The target is the osmotically inducible protein OsmC from Synechococcales.

Target sequence: MTSRTFQFRLRSSQGGPELTSQSVELERLSEEGDWQPQNPSLSTPPFRLHLIALLLCLHVHLISEARERQIPLQQVLADLSVTVSNSWDLEAVVAAFQLRLDPGASAEARAHASDEAIGAMRQRMQHSPVPRNRPAAVPMTLTIALQN

Starting nanobody, numbered sequentially along its chain: QVQLVESGGGSVQAGGSLRLSCAASGYTSSILSMGWFRQAPGKEREGVAALLTLTGITYYADSVKGRFTVSLDNAKNTVYLQMNSLKPEDTALYYCAALPRLLGRRILKRDMDYWGQGTQVTVSA

Co-folded model of the target and the binder:
Amino acid sequence: MTSRTFQFRLRSSQGGPELTSQSVELERLSEEGDWQPQNPSLSTPPFRLHLIALLLCLHVHLISEARERQIPLQQVLADLSVTVSNSWDLEAVVAAFQLRLDPGASAEARAHASDEAIGAMRQRMQHSPVPRNRPAAVPMTLTIALQN
Amino acid sequence: QVQLVESGGGSVQAGGSLRLSCAASGYTSSILSMGWFRQAPGKEREGVAALLTLTGITYYADSVKGRFTVSLDNAKNTVYLQMNSLKPEDTALYYCAALPRLLGRRILKRDMDYWGQGTQVTVSA
């Protein structure tokens, strides 16, 4: 059977100790291979909304976890790849997050983004509502990396 | 913050094989796509093969499908390009490239963030 892949990417920025949202941009990879801005609406195909919800749920919980841990987050880059069978069954989910910390943050604040903290955040995101309710047989790979 | 070093280039007769290597170092945990490009004299640099590091999905230019294979050794942070059934038209400077995002289905030069210095492949008739 021939699988197909749907790809989305997101860029967001945050400010202040509460990590207040400053911008969020979402794009989808078109069938022609171009990245296209996405503004979901009631006319958006429902399966696309489902995939977008998966990415957004992961993103919202990443921000919440970073806020609770006082991580001085400035920018997030997220990539989502979902593999779908010929019969529209989910086969695999891959999500990758890249975090940019505020370059003006102290060494102490930056240290809040330890390997242990990142690991705990990844676990909490995987068990957030939308990812958690995907079919049990569908594997998800979730990575979080710090940018300089 | 990512350094890419190619090796394995050389001269070979048509029909032969070569394996190129690209070792990545530095902040490699952020790399989500790696690929190979080539540039023949007087031509633009073109995408040859690419691999998405977390999914294993590969893409190939039509001109090399069935002859070239891209693969990744995660333990060594090294991507390979196995080139079989080489033709004189495969003669070019081959570049390794990397991107900290998922690459789209097209292997486009403008999408890549990090580049190696290139390794020469020469295929004689």

All structures and effects on binding are computed estimates, and none has been tested by experiment.

## Step 1: Y27E+Y59A+R110N

The Y27E+Y59A+R110N variant's engagement with the target is predicted to fade. In the starting design, our first incumbent, Y27 in CDR1 rests against target L146 and hydrogen-bonds to its backbone. Y59 in CDR2 grazes target Q7, and R110 in CDR3 has no stable partner. The variant cannot be placed reliably on the target, and no single mutation can be blamed.

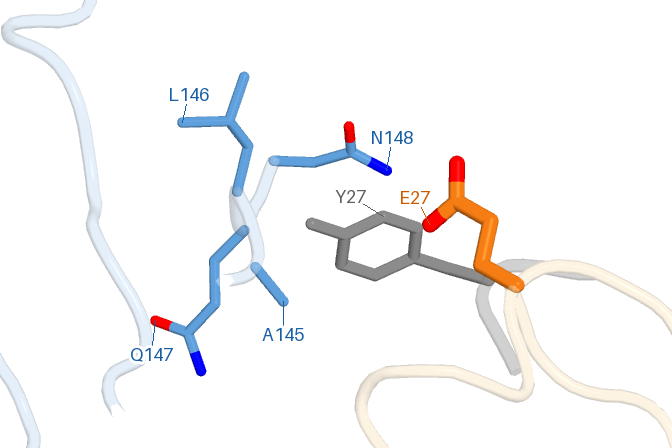
Y27E is shown near target A145, L146, Q147 and N148, with the old side chain gray, the new one orange and target residues blue. In every panel, a dashed line is a polar contact in that particular model; the discussion ignores those that don't recur across predictions.

## Step 2: R106Q

For R106Q, the predicted verdict is strongly detrimental. R106 in CDR3 forms a salt bridge with target D34, whereas the variant finds no dependable binding mode. Glutamine is polar but neutral, which suggests that the positive charge matters here.

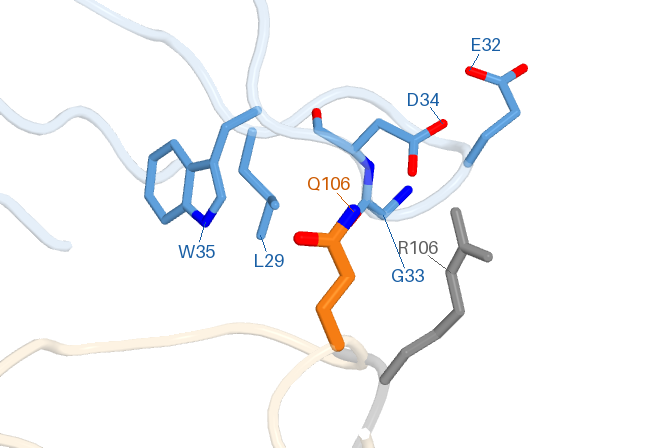
R106Q is overlaid on the incumbent's pose near target L29, E32, G33, D34 and W35.

## Step 3: R105N

Computed against the incumbent, R105N is sharply negative for binding. R105 in CDR3 hydrogen-bonds to the backbone of target S30, and with asparagine the whole pose becomes uncertain. The shorter side chain may not reach that backbone, but this contact alone does not explain so large a loss.

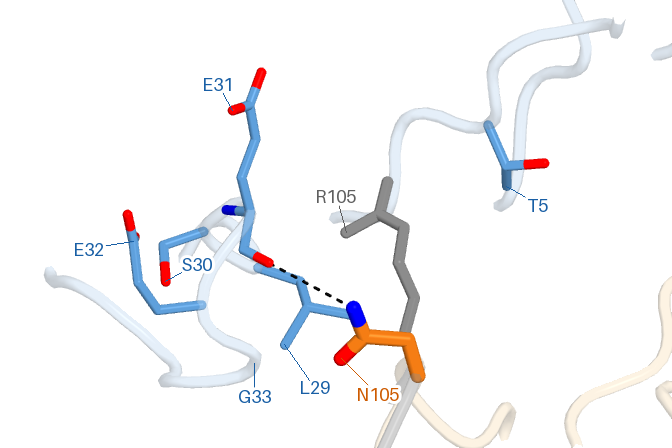
R105N is shown with target T5 and L29 through G33.

## Step 4: R101Y

Applied to this binder, R101Y is predicted to be highly detrimental to binding. R101 in CDR3 lies against target R9, L77 and D79, forming a salt bridge with D79 and a hydrogen bond to the A78 backbone. Removing its charge might relieve repulsion from nearby target R9 and R11, yet no credible complex emerges. Arginine's favorable contacts appear to outweigh that repulsion.

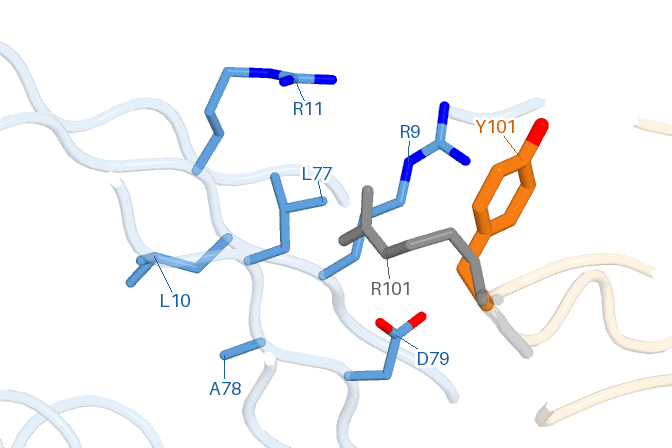
R101Y is overlaid on the incumbent's pose among target R9, R11, L77, A78 and D79.

## Step 5: L52N+L99A

With L52N+L99A, modeled engagement intensifies, and this variant becomes the incumbent. L52 in CDR2 only brushes target Q7 and L99 in CDR3 has no persistent contact, nor does either replacement. Elsewhere, binder R106 gains a hydrogen bond to the backbone of target G33, while binder L32 and L102 lose their packing against target D79 and S81, respectively. The loops may settle differently, but the contacts do not explain the gain or assign it to either mutation.

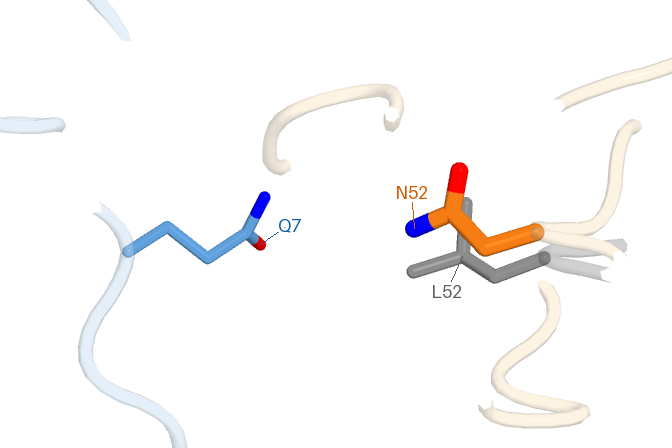
L52N is shown beside target Q7.

## Step 6: Y27S

The computed verdict on Y27S is inconsequential, so the incumbent keeps Y27. Serine gives up tyrosine's packing and hydrogen bond with target L146 and merely skims target N148. These contacts near the end of the target chain therefore seem to contribute little.

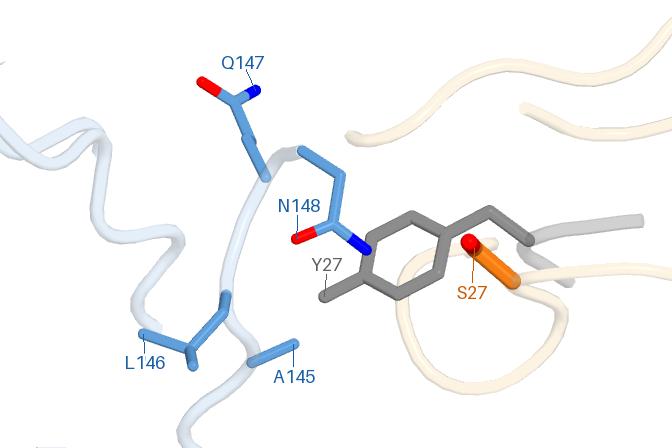
Y27S appears alongside target A145 through N148.

## Step 7: L54I+G104N+R105T

Relative to the incumbent, L54I+G104N+R105T is computed to be strongly negative for binding. Before the change, L54 in CDR2 sits against target V94 and T143, and G104 in CDR3 lightly touches target Q7, L29 and W35. Binder R105 leans on target L29 and hydrogen-bonds to the T5 and S30 backbones. The variant has no trustworthy pose. Crowding at binder position 104 is plausible, but the mutations are not separated here.

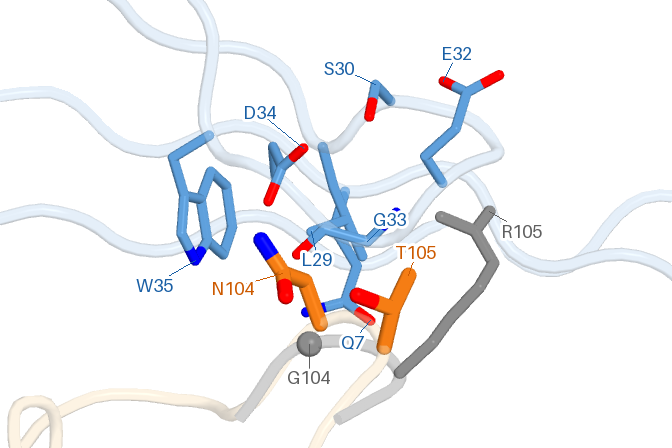
G104N+R105T is overlaid on the incumbent's pose near target Q7, L29, S30, G33 and W35.

## Step 8: T55I+L102Y

T55I+L102Y is predicted to harm binding severely. In the incumbent, T55 in CDR2 contacts target V94, while L102 in CDR3 packs against target D79 and hydrogen-bonds to it through the binder's backbone. The variant's placement is unresolved. A rigid aromatic ring may fit poorly at position 102, although T55I could also contribute.

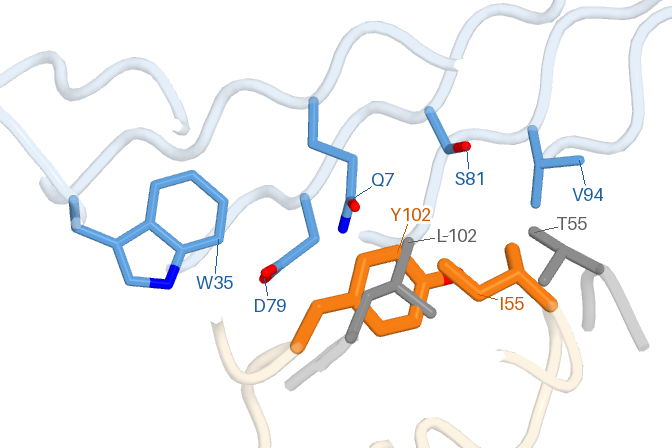
T55I+L102Y is shown with target Q7, W35, D79, S81 and V94.

## Step 9: I57L+R101Y

The I57L+R101Y variant's engagement is expected to fall steeply. I57 in CDR2 rests on target T5, and binder R101 pairs with target D79; after mutation, no convincing pose remains. Since R101Y alone is damaging in step 4, it is a likelier cause than the conservative I57L.

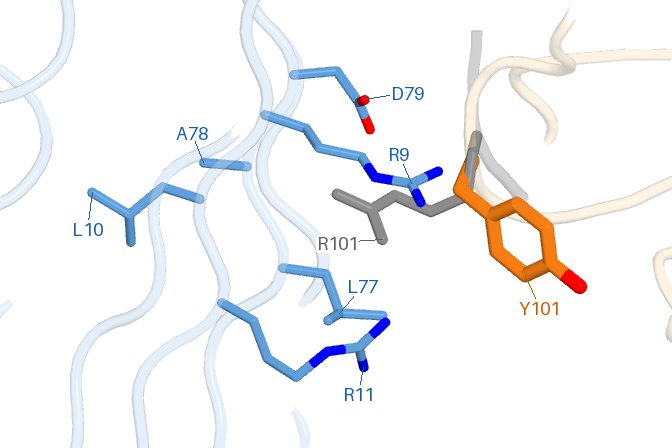
R101Y is shown among target R9 through R11 and L77 through D79.

## Step 10: L102M

For L102M, the predicted verdict is beneficial, and the mutation is carried forward. Methionine keeps leucine's backbone hydrogen bond and packing with target D79, and adds packing against target S81. Binder L32 regains its contact with target D79, while binder R105 loses its hydrogen bond to target T5. A flexible, unbranched side chain probably follows the surface of this strand more closely.

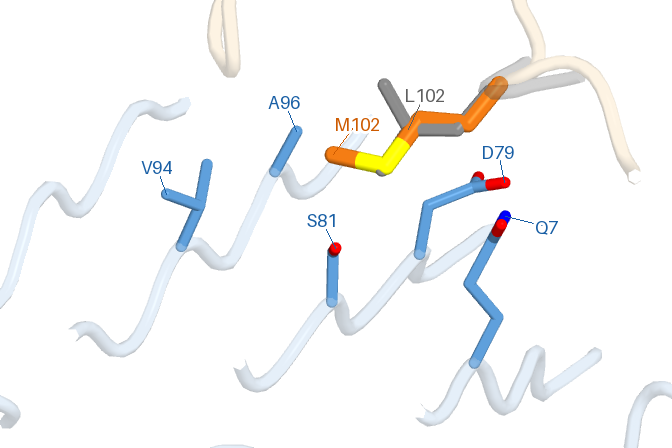
L102M is shown with target Q7, D79, S81, V94 and A96.

## Step 11: R101Y+M102F

Computed against the new incumbent, R101Y+M102F is heavily negative for binding. Both original binder residues engage target D79, R101 by a salt bridge and M102 by its backbone and packing, and the variant cannot be positioned with confidence. R101Y could account for the loss by itself, so we learn little about phenylalanine.

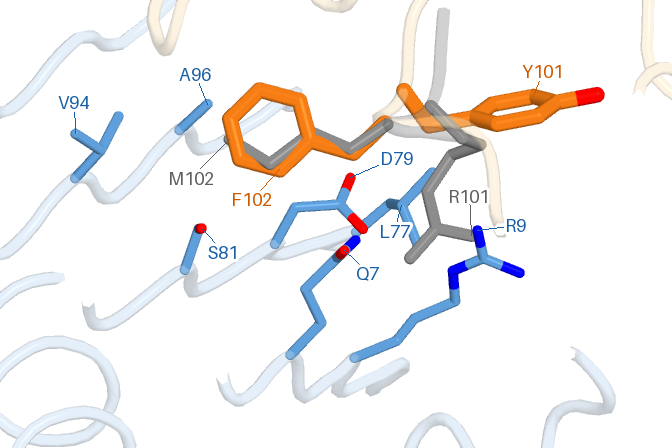
R101Y+M102F appears near target Q7, R9, L77, D79 and S81.

## Step 12: L54V+P100G+R105T

Applied to this binder, L54V+P100G+R105T is predicted to be neutral, and the incumbent stands. Binder V54 keeps the contact with target V94 but loses T143. In CDR3, G100 only grazes the target, as P100 does. Binder T105 gives up arginine's hydrogen bond to target S30 and just brushes L29 and G33. Arginine at 105 is thus dispensable in this combination, despite step 3.

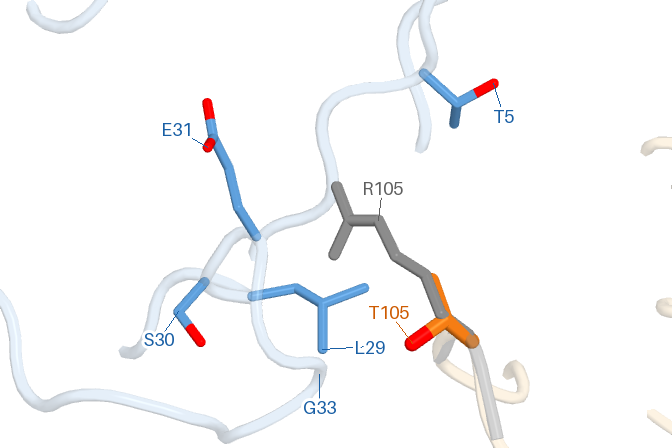
R105T is shown with target T5, L29, S30, E31 and G33.

## Step 13: R101Y+M102L+R105S

With R101Y+M102L+R105S, predicted engagement weakens greatly. The mutations remove the arginine paired with target D79, the methionine that reaches target S81 and the arginine bonded to target S30. No reliable pose results. R101Y and the reversal of step 10 are both likely liabilities, leaving the effect of R105S unknown.

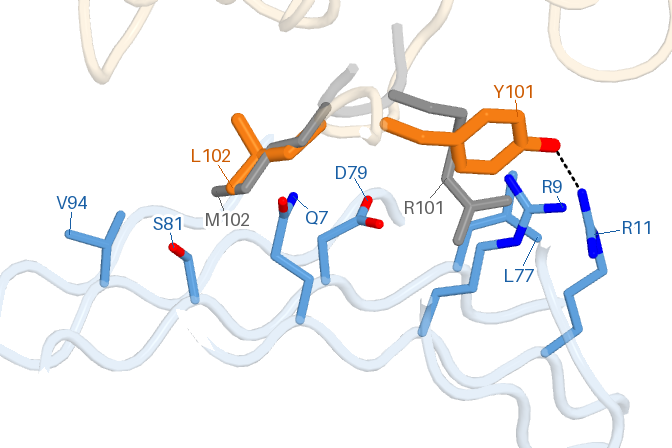
R101Y+M102L is shown near target R9, R11, L77, D79 and S81.

## Step 14: L54I+Y59G+R105K

The computed verdict on L54I+Y59G+R105K is detrimental. Binder I54 preserves the packing against target V94 and T143, while G59 loses tyrosine's light touch on target Q7. Binder K105 trades arginine's contacts with target L29 and S30 for packing against E31 and G33 and a hydrogen bond to the E31 backbone. This shift or the missing tyrosine may be responsible, but the contacts do not settle the matter.

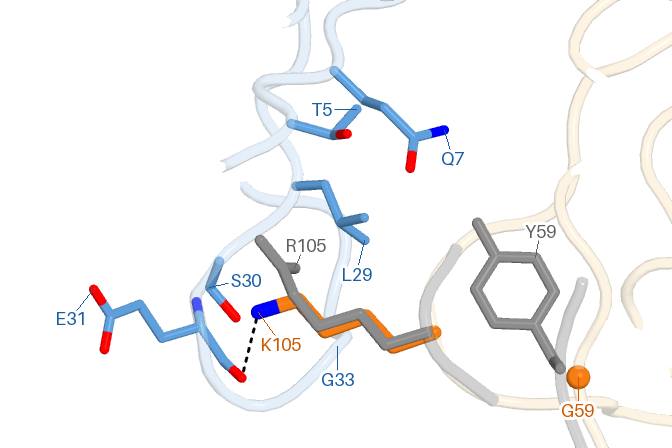
Y59G+R105K appears with target Q7, L29, S30, E31 and G33.

## Step 15: G104V

Compared with the incumbent, G104V is computed to be very negative for binding. Binder G104 lies just within reach of target Q7 and L29, and valine leaves the complex without a well-defined arrangement. There may be no room for a side chain, or the loop may need backbone angles that glycine adopts most easily. Either reading also fits G104N in step 7.

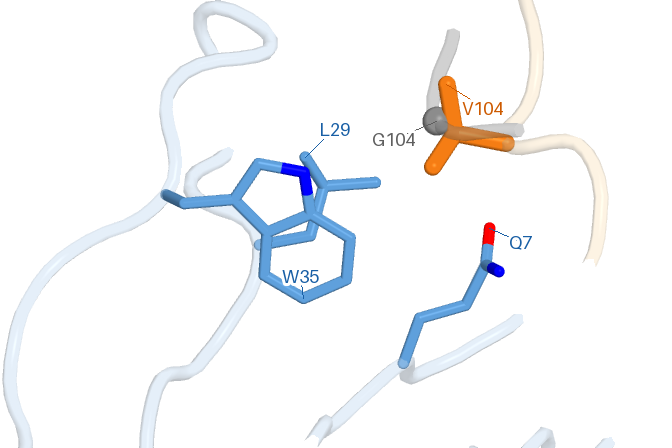
G104V is shown beside target Q7, L29 and W35.

## Step 16: I57R+R105P+R106K

I57R+R105P+R106K is predicted to benefit binding, and all three mutations enter the incumbent. Binder R57 replaces isoleucine's packing against target T5 with a hydrogen bond, and nearby binder Y59 gains one to target Q7. Binder P105 loses the bond to target S30 but nestles against L29 and G33. Binder K106 keeps the salt bridge to target D34, and rests on G33 instead of hydrogen-bonding to its backbone. Proline may stiffen CDR3 while CDR2 better matches a polar patch, though no mutation can be credited alone.

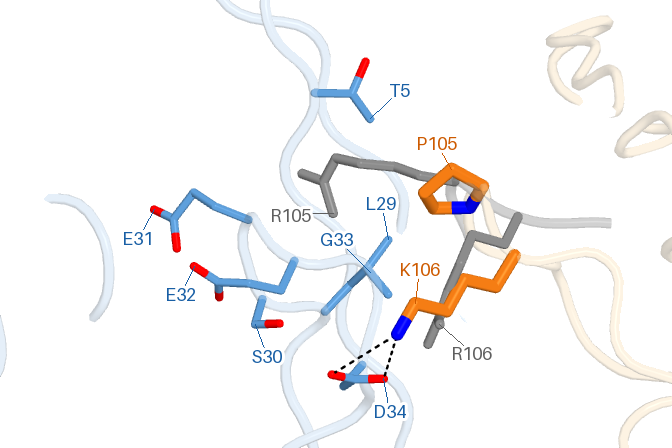
R105P+R106K is shown with target T5 and L29 through D34.

## Step 17: L54E+T55I+K106V

The L54E+T55I+K106V variant's engagement is predicted to fade drastically. Binder E54 only skims target V94, T141 and T143, where leucine packs against V94 and T143. Binder I55 retains threonine's contact with target V94. Binder V106 loses the salt bridge to target D34, and binder Y59 its hydrogen bond to target Q7. The lost charge pair echoes step 2, and placing a carboxylate beside nonpolar target V94 may add to the cost.

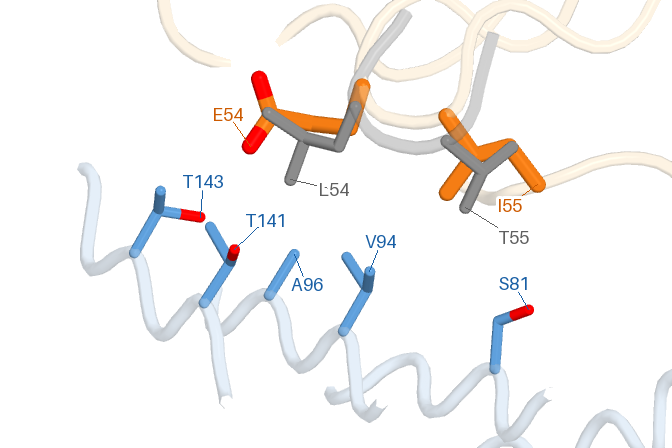
L54E+T55I appears near target S81, V94, A96, T141 and T143.

## What the target wants

The best design carries L52N+I57R+L99A+L102M+R105P+R106K, from steps 5, 10 and 16. Its interface is modeled with confidence, and it is predicted to bind far better than the starting nanobody.

Final sequence: QVQLVESGGGSVQAGGSLRLSCAASGYTSSILSMGWFRQAPGKEREGVAALNTLTGRTYYADSVKGRFTVSLDNAKNTVYLQMNSLKPEDTALYYCAAAPRMLGPKILKRDMDYWGQGTQVTVSA

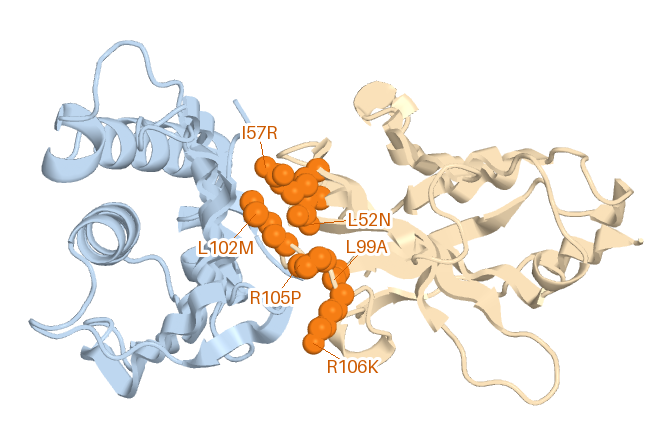
The final complex shows the target in pale blue and the binder in pale orange, with side chains that differ from the start as orange spheres.

The predictions favor an interface carried by CDR3. They call for arginine at binder position 101, paired with target D79, and a positive side chain at 106, either arginine or lysine, paired with target D34. Between these anchors they favor glycine at 104, and methionine over leucine at 102, against target D79 and S81. Position 105 depends on context: proline suits the best combination and threonine is tolerated in another, but asparagine alone is costly.

In CDR2, the favored design has a nonpolar residue at 54 against target V94, with R57 and Y59 hydrogen-bonding to target T5 and Q7. Binder N52 and A99 are favored as a pair despite lacking stable target contacts, whereas Y27 in CDR1 can give way to serine.

The predictions argue most clearly against tyrosine at binder position 101, valine at 104 and a neutral residue at 106. Aromatic rings at 102 and an acidic residue at 54 are also suspect, although that evidence comes only from combined mutations.